The binder covered a largely helical surface of a putative TraR/DksA transcriptional regulator from Bacillus, where hydrophobic side chains lay among charged ones, and reached onto the adjoining loops. It was a minibinder of 64 residues.

Target sequence: MNEIYMEIKEELQLMKKELQERLAKEAMHIYHVEFGQEFGYEMKEDAKKKLFLHDIREDLKDVERALFKMEIDMYGICEETGEYISVKQMKMMPTARTIKEFLYERVNV

Starting binder sequence: SPAEARLQAPVQLVAELELTEAQLERAVEVFRRLVADVPDEPLARRFTEAFDRVVRRQRRRARR

Co-folded model of the target and the binder:
């Protein structure tokens, strides 16, 4: 792996750890409800939890894809055009897959 | 599950993108390392079968 991506790799590993901890925390919340403290919780709340868990899982998949690209020497290459995305751009959005994700008029930061 | 996310990434990437032979060989090596760390044997087998399928498909396309 190229040394110029070492800082980004460390950030991706931290993102991965945080997402795994959030996923585990949500699993603990479900466990707590099952043991009777919030038994009979409304369906609406359960559906909201499922959407939140889905978002965490999707973010984790994005991080895992980026880390795998680093393992096979593909990191920083746009998946649509094959062109390199600059290191500065990859630092800004470590999980970006295509160069079009950096079109300024479409990004709300 | 976290194990599923780790195993899904190589399968999807090889299915979706055209890799060089060097990249594909590295993908195979990395995948075998990832699956060896999965204690859930049915899960490991399922993703191994999926990964082998996408690798074979890509190699078939590269020979054209």
């Amino acid at each position: 792996m190229n040394e110029i991506y070492m800082e980004i790799k460390e950030e991706l590993q931290l993102m991965k750890k945080e997402l795994q901890e959030r996923l585990a925390k949500e699993a603990m919340h479900i466990y707590h409800v099952e043991f009777g403290q919030e038994f009979g919780y409304e369906m609406k709340e359960d559906a909201k939890k499922k959407l939140f868990l889905h978002d965490i899982r999707e973010d984790l998949k994005d991080v895992e894809r980026a880390l795998f690209k680093m393992e096979i020497d593909m990191y920083g290459i746009c998946e649509e055009t094959g062109e390199y995305i600059s290191v500065k751009q990859m630092k800004m959005m470590p999980t970006a897959r295509t160069i079009k994700e950096f079109l300024y008029e479409r990004v709300n930061v | 599950s976290p194990a599923e996310a780790r195993l899904q990434a190589p399968v999807q990437l090889v299915a979706e993108l055209e890799l060089t032979e060097a990249q594909l060989e590295r993908a195979v090596e990395v995948f075998r390392r990832l699956v060896a760390d999965v204690p859930d044997e049915p899960l490991a087998r399922r993703f191994t079968e999926a990964f082998d399928r996408v690798v074979r498909r890509q190699r078939r396309r590269a020979r054209r």

All structures and binding effects described here were computed, and none was measured.

In the starting model, binder helix 1 ran along target residues L60 to K69, and its E16 formed salt bridges with target R65 and R97. Binder L17 and L19, in the following loop, met target M74. Helix 2 lay against target F68, E71 and I72. Each mutant was made from the current lead, the best design up to that point, and compared with it.

## Mutant 1: A27K

A27K was computed against the starting design and came out strongly negative for binding. Binder A27, in helix 2, had rested against target F68. With lysine there, the binder could not be placed reliably, so no new contacts could be read. A long, charged side chain probably did not fit where a methyl group had met an aromatic ring. The starting design remained the current lead.

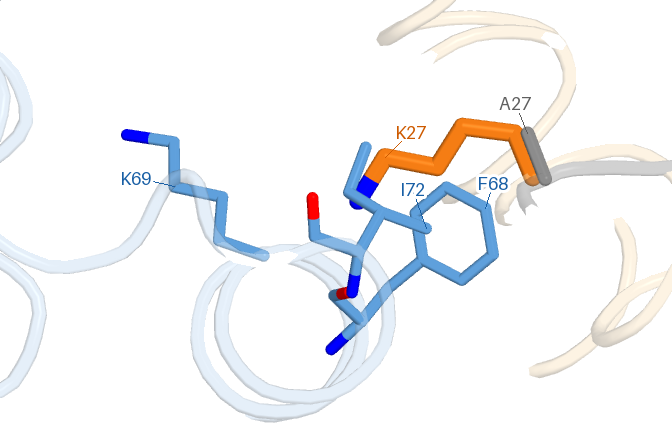
A27K laid onto the earlier design's pose, with the old side chain in gray, the new one in orange, and target F68, K69 and I72 in blue. Each close-up shows one of several predicted models, with close polar atoms joined by dashes; only those that persist from model to model count as bonds in the text.

## Mutant 2: Q12E

Predicted binding by the Q12E mutant surpassed that of the current lead. Binder Q12, in helix 1, had only grazed target R65, whereas E12 lay against target K61 and formed a salt bridge with it. Glutamate is close to glutamine in size, so the gain plausibly came from putting a negative charge beside this basic patch. Elsewhere, binder L13 picked up target R65 and binder L34 picked up F68, while binder L19 lost I72. Q12E was carried forward.

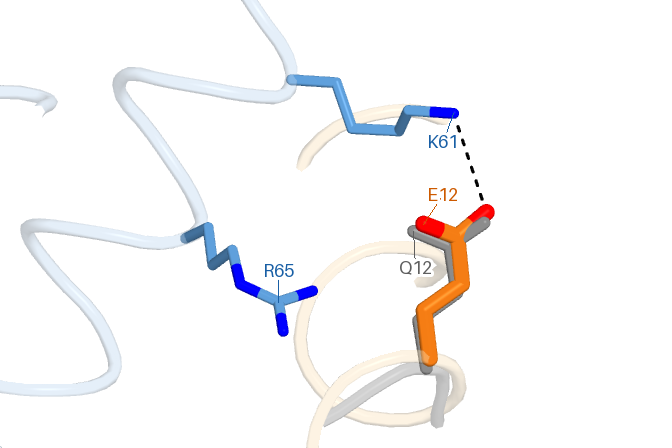
Q12E with target K61 and R65.

## Mutant 3: L17E

The complex with the binder bearing L17E was predicted to be far looser than with the current lead. Binder L17, in the loop after helix 1, had leaned on target E79. E17 made no lasting contact, and the binder took a different pose. Losing hydrophobic surface and placing one carboxylate near another may both have disfavored the original arrangement. The replacement was dropped.

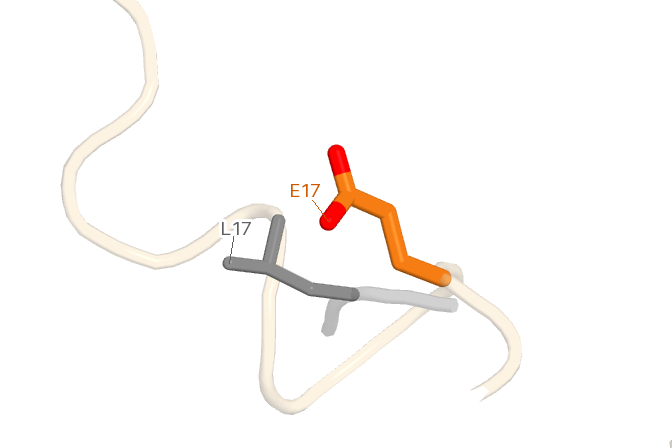
L17E, with the old binder laid onto the new pose and no target residue close enough to draw.

## Mutant 4: Q8E

In terms of computed binding, Q8E was neither a gain nor a loss relative to the current lead. Binder Q8, in helix 1, already touched target K61, and E8 added a salt bridge to that contact. Binder L19 also regained target I72, and binder R26 paired with target E71. Because binder E12 already engaged the same lysine, a second acid may have had little to add. Q8 was retained.

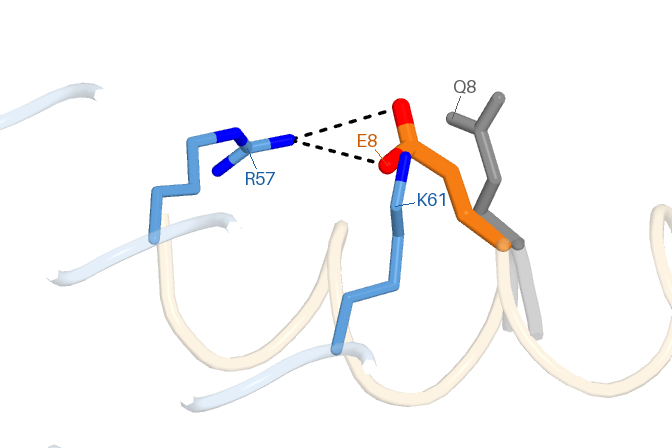
Q8E with target R57 and K61.

## Mutant 5: R33D

The R33D mutant, built from the current lead, was modelled as neither a stronger nor a weaker binder. Binder R33, in helix 2, had formed a salt bridge with target E71, while the shorter, oppositely charged D33 had no consistent partner. Binder R26 took up a salt bridge with that glutamate instead, which may have made up for the loss. The replacement was not kept.

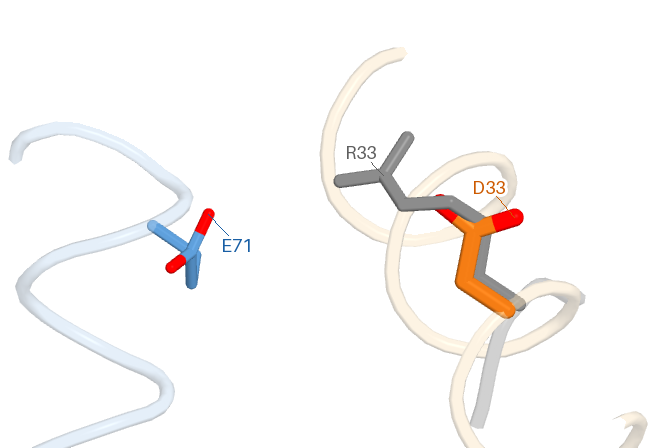
R33D with target E71.

## Mutant 6: S1P

Against the target, S1P made for an essentially unchanged binder in the prediction. Binder S1, at the tip of the N-terminal loop, had only brushed target R57, and P1 held no persistent contact. The position seemed too peripheral to matter much, and the current lead stood.

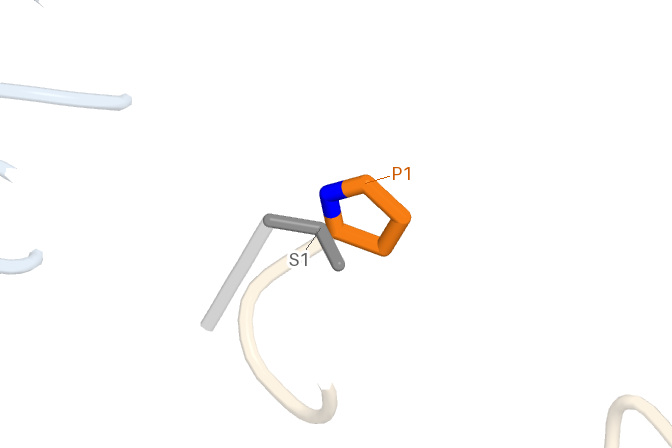
S1P, with no target residue near enough to draw.

## Mutant 7: R26Y

Computed against the current lead, R26Y was negative for binding. In the lead, binder R26 of helix 2 lay on target I72 and formed a salt bridge with target D73. Y26 kept the first contact but, being uncharged, could not keep the second, and binder L34 also lost target F68. This suggested that arginine suited the site by offering both a nonpolar stem and a positive tip for the nearby acids. R26 stayed.

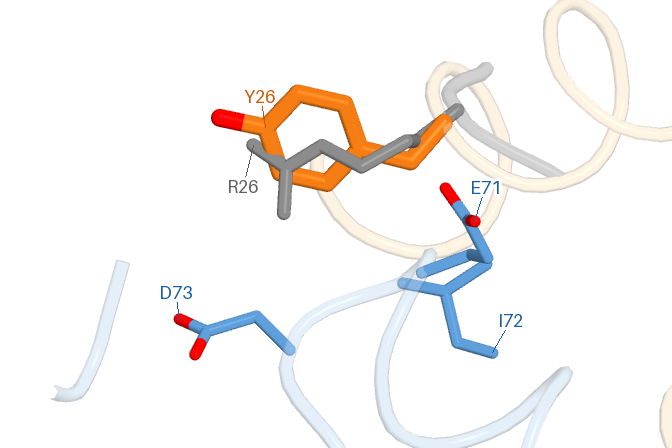
R26Y with target E71, I72 and D73.

## Mutant 8: A27M

Predicted binding by the A27M mutant trailed that of the current lead by a wide margin. Binder A27 had sat against target F68, but M27 met target I72 instead. Changes spread well beyond helix 2: binder A9 traded target R65 for F68, binder E12 no longer rested on K61, binder P2 lost Q20, and binder L19 gained I72. Methionine is uncharged and still fared badly, as lysine had, so bulk was the likely shared problem. The replacement was discarded.

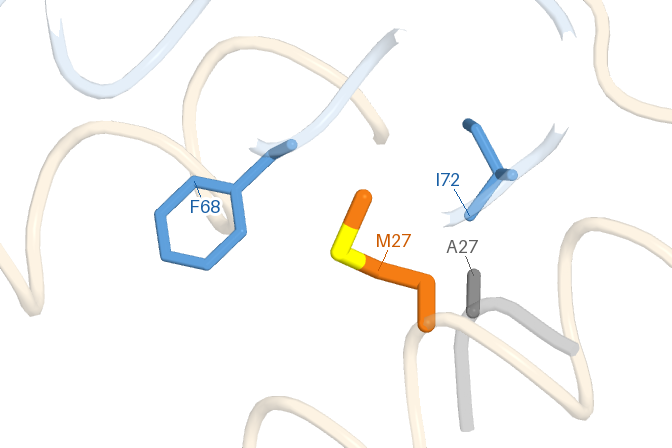
A27M with target F68 and I72.

## Mutant 9: A5P

With A5P, the complex was expected to be tighter than with the current lead. Binder A5, near the start of helix 1, had contacted target L60 and K61, and P5 met the same pair. Elsewhere, binder P2 lost target Q20, so the contacts did not explain the gain. Proline is often tolerated in the first turn of a helix, and its ring may have stiffened the backbone or fitted the surface more closely. A5P was carried forward, making Q12E+A5P the current lead.

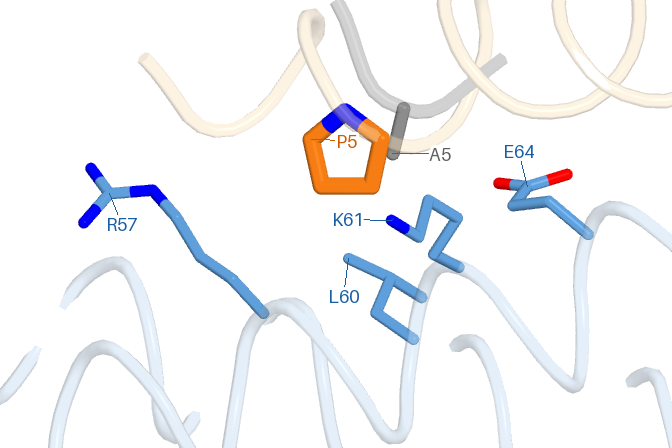
A5P with target R57, L60, K61 and E64.

## Mutant 10: L34Q

For predicted binding, L34Q was no step forward or back from the current lead. Binder L34, in helix 2, had rested on target F68, which the polar Q34 only skimmed. That contact had come and gone in earlier mutants and probably lay at the rim of the hydrophobic patch, where it contributed little. L34 was retained.

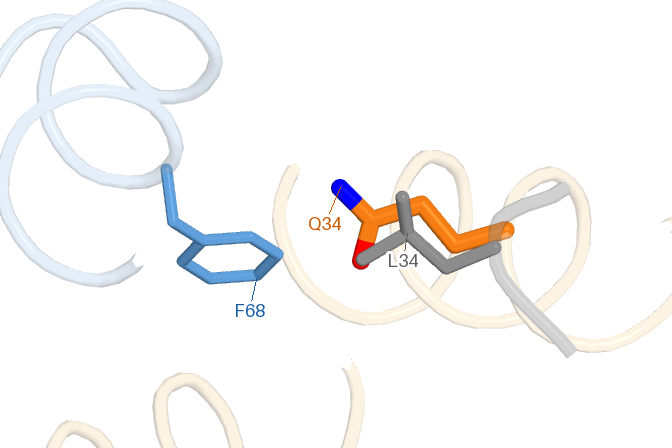
L34Q with target F68.

## Mutant 11: E18P

The E18P mutant was built from the current lead and was predicted to bind about equally well. Neither E18 nor P18 held a contact with the target. Although this loop position lay between binder L17 and L19, it apparently took no part in the interface and tolerated a more rigid backbone. The replacement was not adopted.

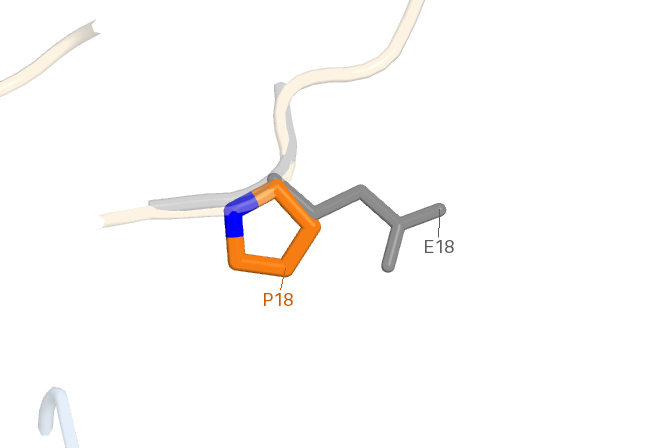
E18P, with no target residue within drawing distance.

## Mutant 12: R6D

R6D made for a worse predicted binder than the current lead. Binder R6, in helix 1, had lain against target E64, although its charge was close to the similarly positive target K16. D6 escaped that pairing and gained a hydrogen bond to target Q20, but it still touched target E64, now acid against acid. That repulsion probably outweighed the benefits, and R6 stayed.

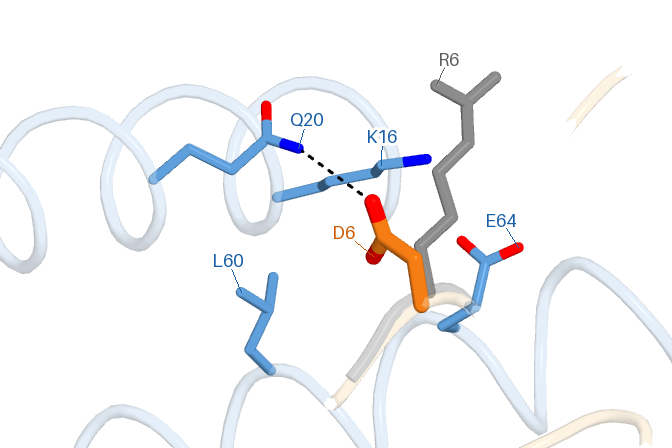
R6D with target K16, Q20, L60 and E64.

## Mutant 13: A44T

A44T was computed against the current lead and was flat for binding. Binder position 44 lay in helix 3, and neither alanine nor threonine made a sustained contact with the target. The result was consistent with a site outside the interface, and the lead was unchanged.

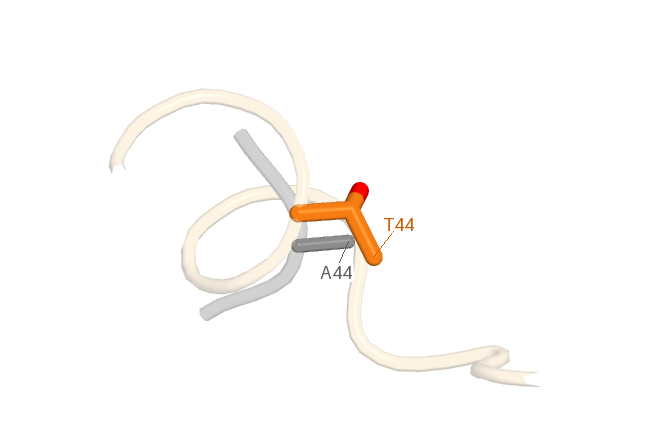
A44T, with no target residue close enough to appear.

## Mutant 14: L13A

Modelled binding by the L13A mutant resembled that of the current lead. Binder L13, in helix 1, had spanned target R65, F68 and K69, while A13 reached only F68. Binder V14 then also met target F68, and binder Q23 formed a hydrogen bond to the backbone of target D73. These new contacts may have offset the loss of the larger side chain. L13A was not carried forward.

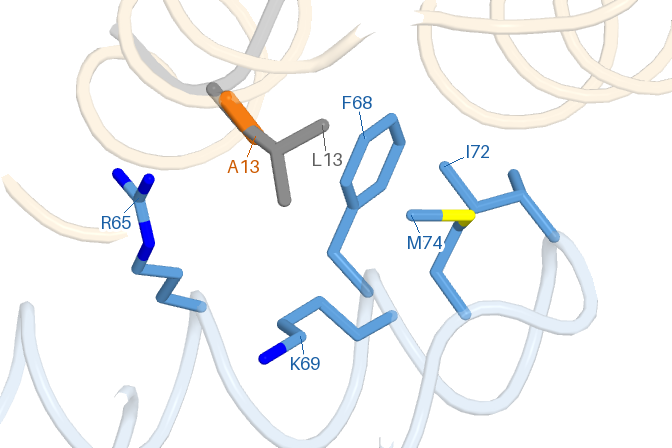
L13A with target R65, F68, K69, I72 and M74.

## Mutant 15: P5Q

The complex bearing P5Q was predicted to be looser than that of the current lead. Binder P5 had touched both target L60 and K61, whereas Q5 kept only L60. Further along helix 1, binder Q8 and E12 no longer lay against target K61, and binder A9 lost target R65. Both alanine and proline had reached K61 from this position, so the longer, polar glutamine may have disturbed the seating of the helix. P5 was retained.

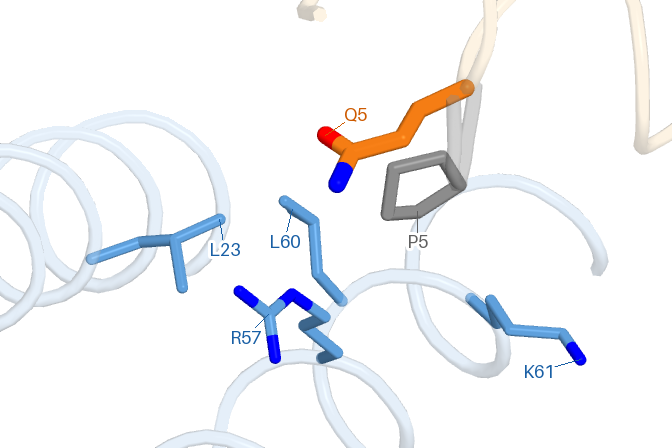
P5Q with target L23, R57, L60 and K61.

## Mutant 16: P2V

In computed binding, P2V brought neither gain nor loss relative to the current lead. Binder P2, in the N-terminal loop, had made only glancing contact with target L23, while V2 settled against target Q20 and L23. The extra contact may have counted for little so near a chain end, which is often mobile. The replacement was not kept.

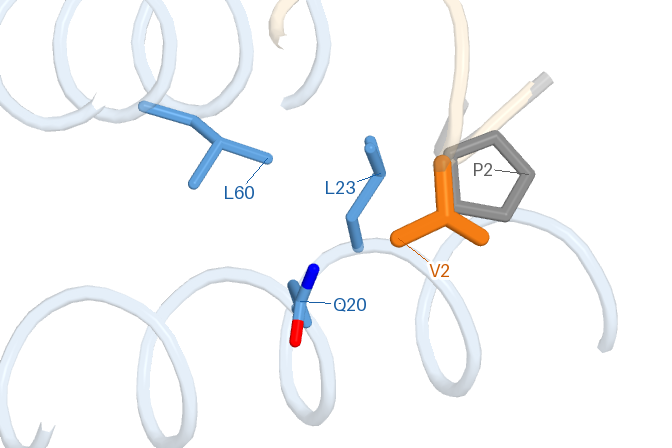
P2V with target Q20, L23 and L60.

## The resulting design

The best design overall was Q12E+A5P. It was predicted to bind better than the starting design, and its interface was modelled with confidence.

Final binder sequence: SPAEPRLQAPVELVAELELTEAQLERAVEVFRRLVADVPDEPLARRFTEAFDRVVRRQRRRARR

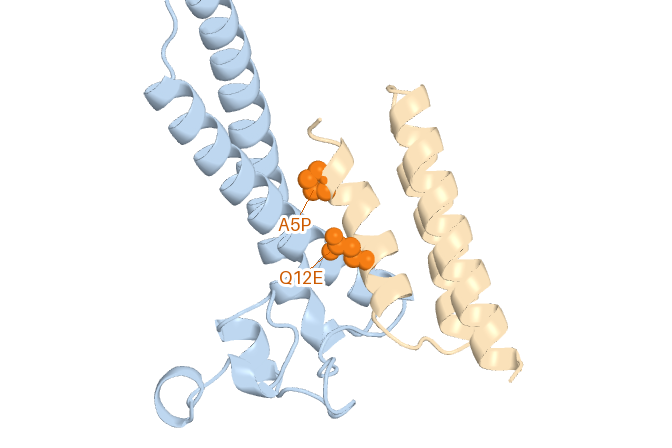
The whole final complex, with the target in pale blue, the binder in pale orange, and the side chains changed by Q12E+A5P as orange spheres.

## What the predictions favored

The modelled interface centred on target F68, surrounded by binder P10, L13, A27, V30 and L34. The clearest preference there was for a small side chain at position 27, whereas L13 could be shortened or L34 made polar with little effect. Beside this patch, binder L17 and L19 covered target M74, and hydrophobic leucine was much preferred to an acid at position 17.

Along binder helix 1, the predictions favored a compact, rigid proline at position 5 against target L60 and K61, arginine over aspartate at position 6 beside target E64, and glutamate at position 12 paired with target K61. In helix 2, they favored arginine over tyrosine at position 26, near target E71 and D73. Binder E16 bridged target R65 and R97, but like P10, L19 and V30 it was never varied, so its importance remained untested.

The changes to avoid, by these predictions, were bulk at binder position 27, acids facing target E64 or E79, glutamine at position 5, and loss of the positive charge at position 26. A second acid for target K61 brought no predicted benefit, nor did the replacements tried at binder positions 1, 2, 18, 33 and 44.